# A nanobody against the helical face of HypA

A phenylalanine on a helix of HypA, an archaeal hydrogenase maturation factor, lay at the centre of this site, ringed by side chains from the nanobody's CDR1, CDR3 and framework. Every structure and binding change described here was predicted by computation, and none was observed in an experiment.

Target sequence: MHEVSVMADLIEAIKKELERYDVVSVKEVYLIVGKLTNLGSEQLEFAFEIMSKDSILDGSKLTIKEEEIEVRCSQCGYEGPVNNMDIGEESHFSVPILSCPKCGSAVIITAGKSCRVSSIDIEEAD

Starting nanobody: QVQLVESGGGLVQAGGSLRLSCAASGSVLGIDLAGWYRQAPGKQRELVAAITADGITTYADSVKGRFTISRGNAKNTVYLQMNSLSVEDTAVYYCAALILQPTDDGTGDYFSIYWGQGTQVTVSS

Numbering runs sequentially along each chain, without an antibody scheme. The phenylalanine, target F46, formed a hydrophobic patch with V4, A47 and I50. Around it lay a polar rim of target H2, E3, E42, Q43, E49, K53 and D54. All mutations were in the binder, and each mutant was compared with the baseline, meaning the best design up to that point.

## CDR2 and the charged rim

With T58L, predicted binding stayed about where it was. The threonine had packed against target K53 and hydrogen-bonded to D54, whereas leucine leaned on target I50, and binder D32 lost its contact with target V4. New hydrophobic packing may have offset those losses. The baseline kept T58.

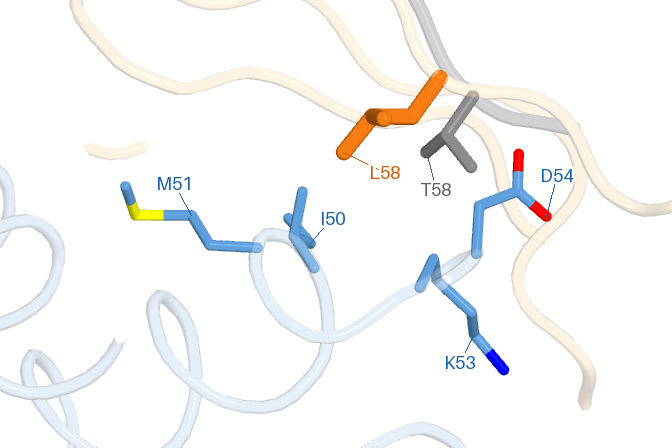
T58L is shown with the old side chain in gray, the new one in orange, and target I50, M51, K53 and D54 in blue. Each close-up shows one of several predicted models, with close polar atoms joined by dashes; only those that persist from model to model count as bonds in the text.

Y59T was likely a wash for predicted affinity and was not carried forward. The tyrosine had only grazed target D54, so there may have been little to lose, although the mutant could not be placed reliably on the target.

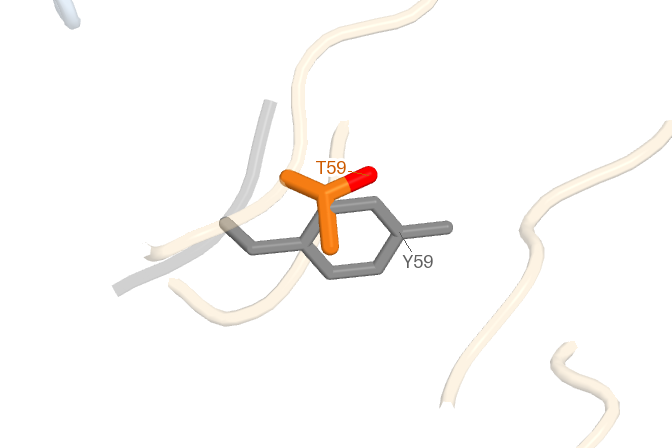
Y59T is shown with no target residue near enough to draw.

## CDR1 and CDR2 around the hydrophobic patch

After D32L, the binder showed a predicted loss in affinity relative to the baseline. This CDR1 aspartate had hydrogen-bonded to target H2 and rested against V4. Leucine cannot make that side-chain bond, a plausible cost, but the mutant's binding geometry was uncertain.

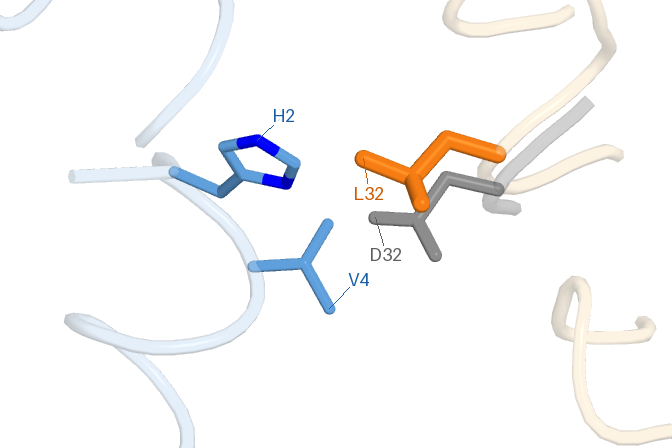
D32L is shown beside target H2 and V4.

Computed binding went down with T58D. No dependable pose emerged, but the mutation put a carboxylate where threonine had bonded to target D54. Since leucine had been tolerated here, repulsion between the acids was a likelier cause than loss of the hydrogen bond alone.

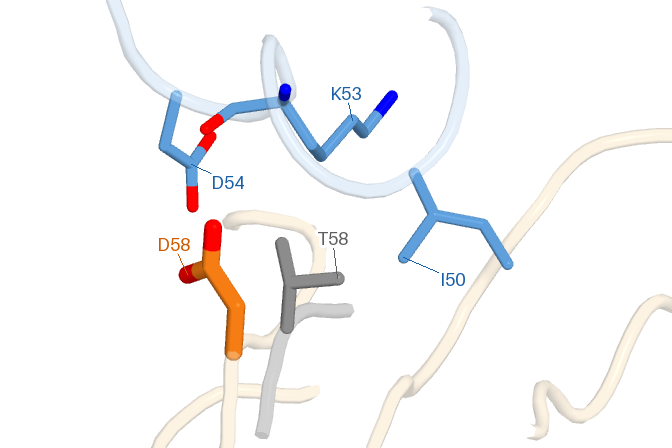
T58D is shown with target I50, K53 and D54.

L33W was a likely setback for modelled binding. In CDR1, the leucine had nestled among target V4, F46, A47 and I50. Tryptophan may have been too bulky for that space, though the mutant's own contacts were unresolved.

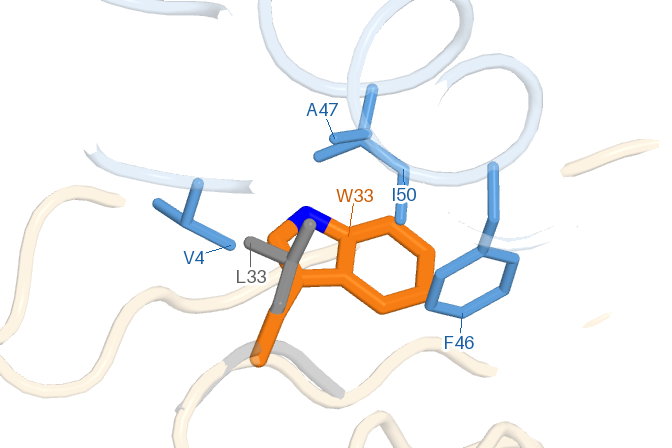
L33W, laid onto the earlier design's pose, is shown among target V4, F46, A47 and I50.

After L33I, predicted affinity was on a par with the baseline. Isoleucine held on to target V4, F46 and I50 and gave up only A47, suggesting that a hydrophobic side chain of the same size could do much the same job. L33 stayed.

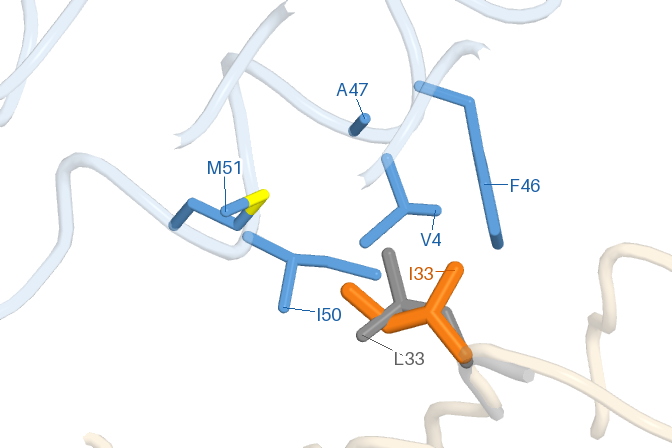
L33I is shown with target V4, F46, A47, I50 and M51.

With T58N+A96F, predicted binding fell. Binder T58 had met target K53 and D54, while A96, at the base of CDR3, had sat directly against target F46. A ring in place of that methyl group could have crowded the interface, but with paired mutations and no trustworthy pose, neither could be singled out.

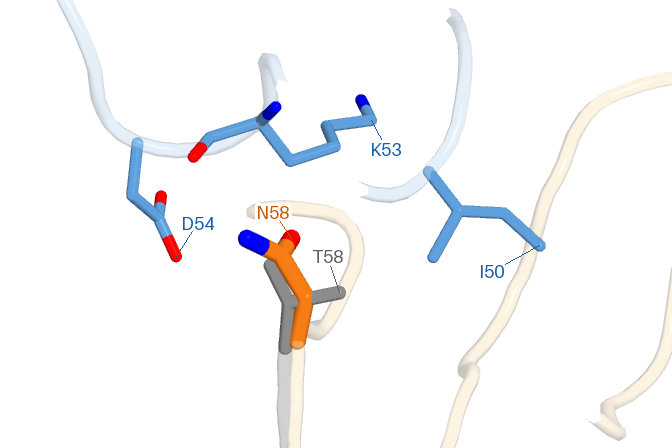
T58N, laid onto the earlier design's pose, is shown near target I50, K53 and D54.

A50F was predicted to be a step backward. The CDR2 alanine had already reached target I50, so there was probably little room for phenylalanine. The mutant's placement was too uncertain to confirm this, and the starting design remained the baseline.

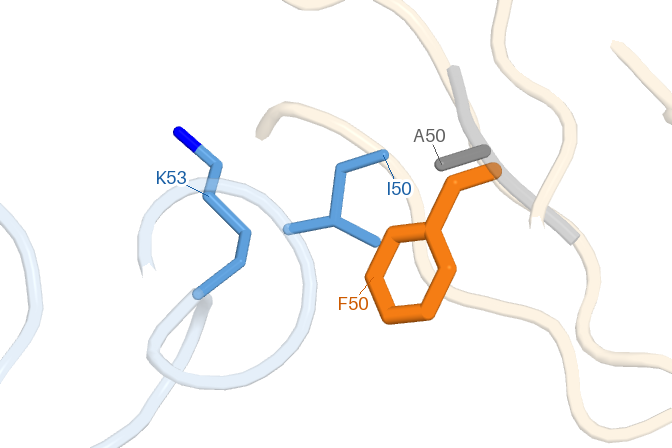
A50F is shown next to target I50 and K53.

## CDR3, CDR2 and the edges of the site

After F111N, the binder showed a large predicted gain in affinity. The CDR3 phenylalanine had packed against target H2. Asparagine instead hydrogen-bonded to target E3, while the backbone bond to target Q43 persisted. H2 also found new partners, packing against binder L100 and hydrogen-bonding to binder D109. The small amide apparently suited the acidic E3 and let the rest of the loop reach the histidine. This mutant became the baseline.

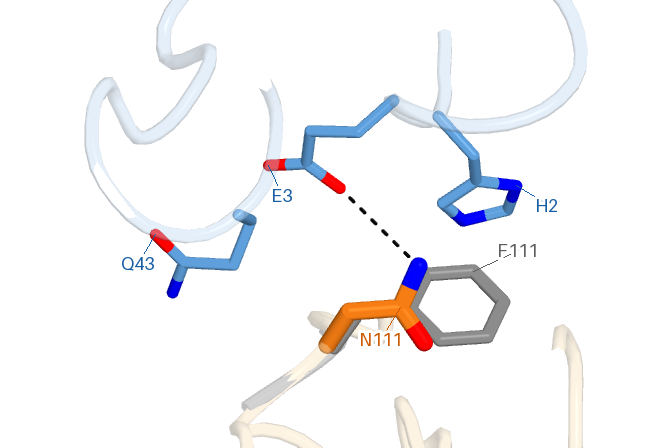
F111N is shown with target H2, E3 and Q43.

Modelled binding dropped with T58Q+D109Q. Q58 traded the bond to target D54 for one to the backbone of M51, along with packing on K53. In CDR3, Q109 made no lasting contact where aspartate had bonded to target H2, and binder L100 left H2 as well. Releasing the histidine may have outweighed the CDR2 contacts, but neither mutation was tested alone.

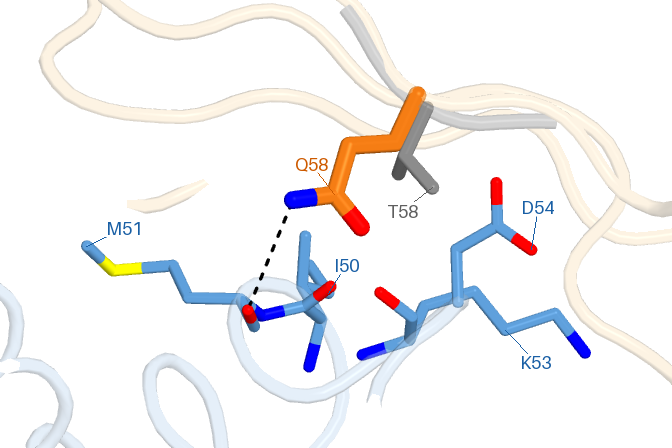
T58Q is shown beside target I50, M51, K53 and D54.

T52S+D104P was likely an improvement in computed affinity. Position 52 in CDR2 had no stable target contact as either threonine or serine. In CDR3, D104 had also lacked one, but proline packed against target F93, a strand residue beyond the helical patch. Proline rings sit well on aromatic faces and can stiffen loops, which offered an explanation without isolating the cause. Both mutations entered the baseline.

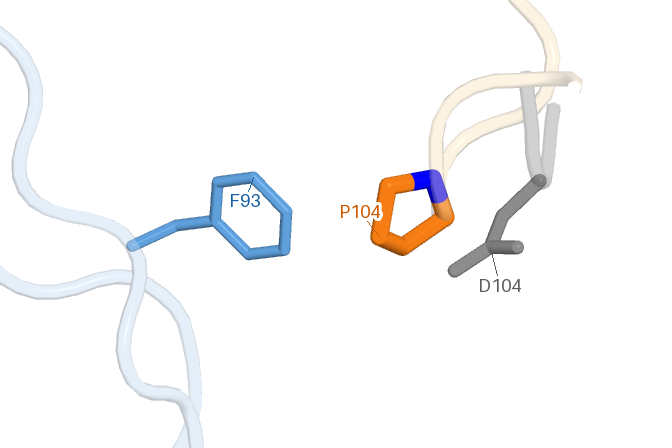
D104P is shown with target F93.

## CDR1 and CDR3 around target V4 and F46

After D32R, predicted affinity was far below the baseline. By this stage the aspartate only brushed target H2 and V4, and arginine brushed V4 alone. Binder L33 picked up target M51, but binder L100 lost H2. Taken with D32L, this suggested that a short acidic side chain suited the histidine's surroundings, although such light contacts did not explain the size of the loss.

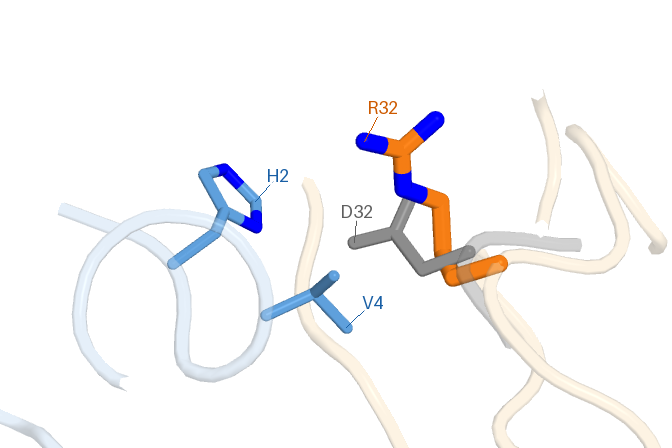
D32R is shown near target H2 and V4.

With L98S, computed binding went down sharply. The CDR3 leucine had covered target Q43 and F46, while serine reached only F46. The hydrogen bonds from binder T58 to target D54 and from binder D109 to target H2 also disappeared. Leucine's nonpolar bulk may therefore have helped seat the whole interface.

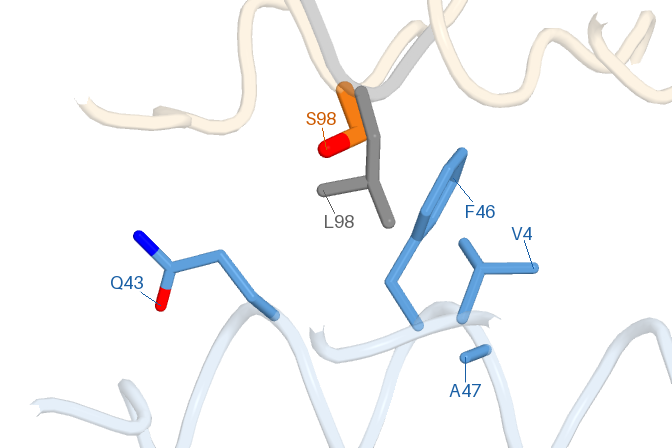
L98S is shown among target V4, Q43, F46 and A47.

L33K+Y59F was predicted to be a major setback. It put a charge where leucine had contacted target V4, F46, A47 and I50, and removed the hydroxyl from a tyrosine that scarcely reached target D54. The cost of burying lysine was the more plausible cause, but the mutations were not separated and the complex could not be modelled with confidence.

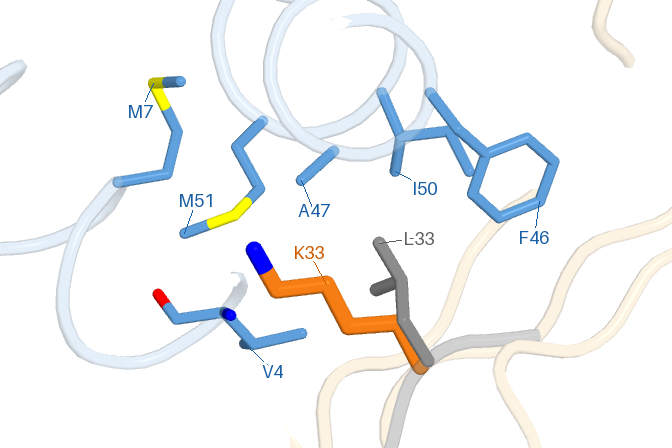
L33K, laid onto the earlier design's pose, is shown with target V4, M7, F46, A47, I50 and M51.

After I113L, the binder showed a predicted gain in affinity over the baseline. In CDR3, leucine kept isoleucine's contacts with target E42 and F46 but let go of Q43. Framework Y37 gained packing against target E49, and binder T58 lost its bond to target D54. Moving the side-chain branch outward may have eased the fit around F46. I113L was carried forward.

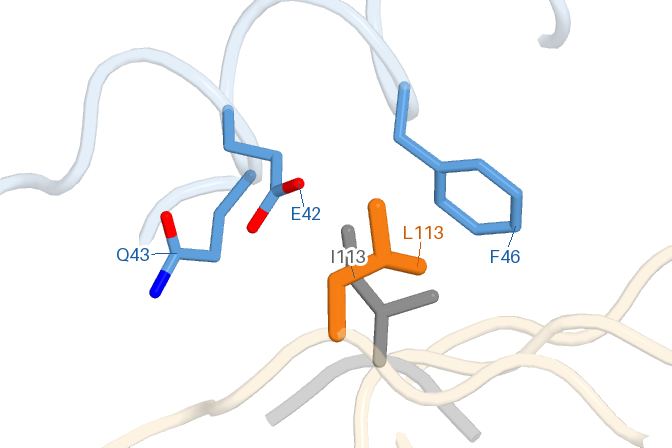
I113L is shown beside target E42, Q43 and F46.

## CDR3 and the target's N-terminus

Predicted binding declined with L100H+D105I. Histidine did not maintain leucine's packing on target H2, while I105 reached target I87, where aspartate had made no steady contact. Binder D109 also lost its bond to H2, and packing lapsed between binder D32 and target V4 and between binder Y37 and target E49. The new peripheral contact apparently did not cover these losses, though each mutation's share was unknown.

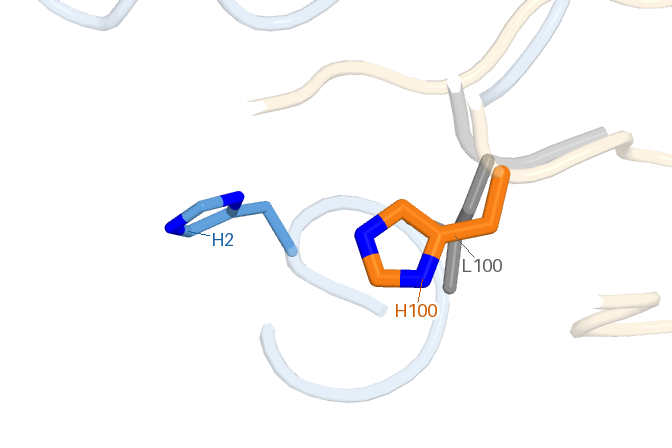
L100H is shown with target H2.

Y59H+L98D was likely a severe setback for modelled affinity. H59 lost the tyrosine's glancing contacts with target K53 and D54. D98 still touched target F46, but it left Q43 and brought a negative charge close to E3. Binder L113 gained target Q43, while binder D32 left target V4 and binder L100 and D109 both left target H2. Although the mutations came together, the result agreed with L98S in suggesting a need for hydrophobic bulk at 98, here perhaps compounded by repulsion.

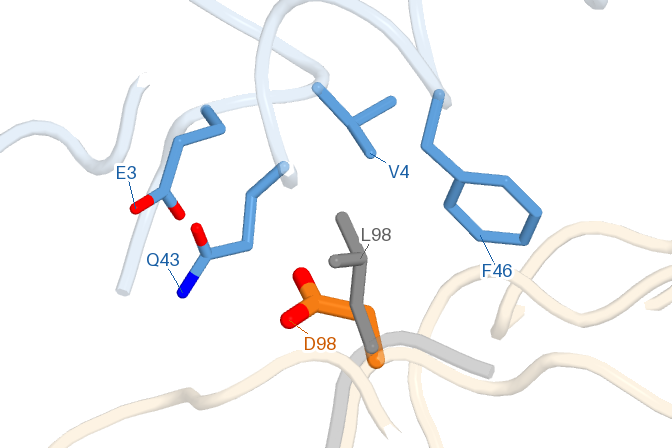
L98D is shown among target E3, V4, Q43 and F46.

After N111Y, the binder showed a predicted loss in affinity, and the baseline kept asparagine. Tyrosine retained the backbone bond to target Q43 but gave up E3 and packed on H2, as the original phenylalanine had. Binder D32 regained its bond to H2 and lost target V4, while binder L100 and D109 both came away from the histidine. An aromatic ring here seemed to compete with its own loop for H2.

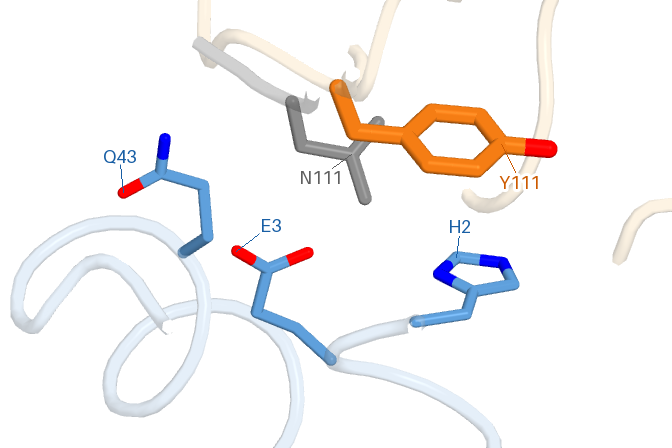
N111Y is shown beside target H2, E3 and Q43.

## The interface as a whole

The best design overall was T52S+D104P+F111N+I113L. It was predicted to bind far better than the start, with a confidently modelled interface.

Final nanobody: QVQLVESGGGLVQAGGSLRLSCAASGSVLGIDLAGWYRQAPGKQRELVAAISADGITTYADSVKGRFTISRGNAKNTVYLQMNSLSVEDTAVYYCAALILQPTPDGTGDYNSLYWGQGTQVTVSS

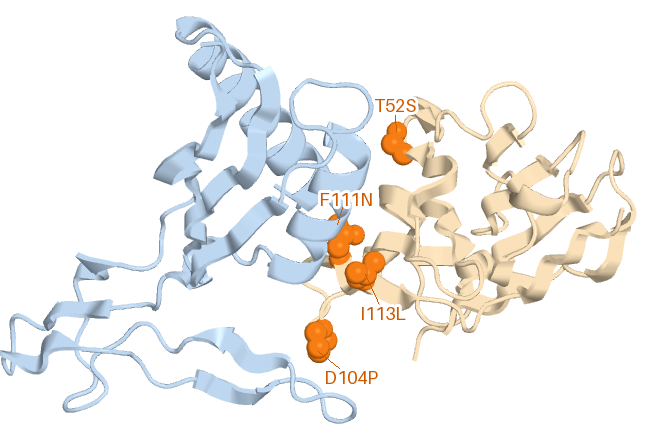
The final complex is shown with the target in pale blue, the binder in pale orange, and side chains that differ from the start as orange spheres.

On the target's hydrophobic patch, the predictions favored medium-sized aliphatic side chains: leucine or isoleucine at binder position 33, and leucine at 98 and 113. The small binder residues A50 and A96 fitted against target I50 and F46 respectively. From the framework, Y37 bridged target F46 and E49, L47 packed on target I50, and K64 formed a salt bridge with target D54, although binder D61 held a like charge near that same acid.

At the target's N-terminus, they favored asparagine at binder 111 bonding to E3, with binder L100 and D109 holding H2 and aspartate retained at 32. Farther out, binder P104, scored only alongside S52, lay on target I87 and F93, and binder Y110 shared F93.

The predictions disfavored aromatic rings at binder 33, 50 and 111, serine at 98, leucine or arginine at 32, and an acid at 58. Paired mutants also argued, less directly, against charge at 33 or 98, bulk at 96, and replacing L100 or D109.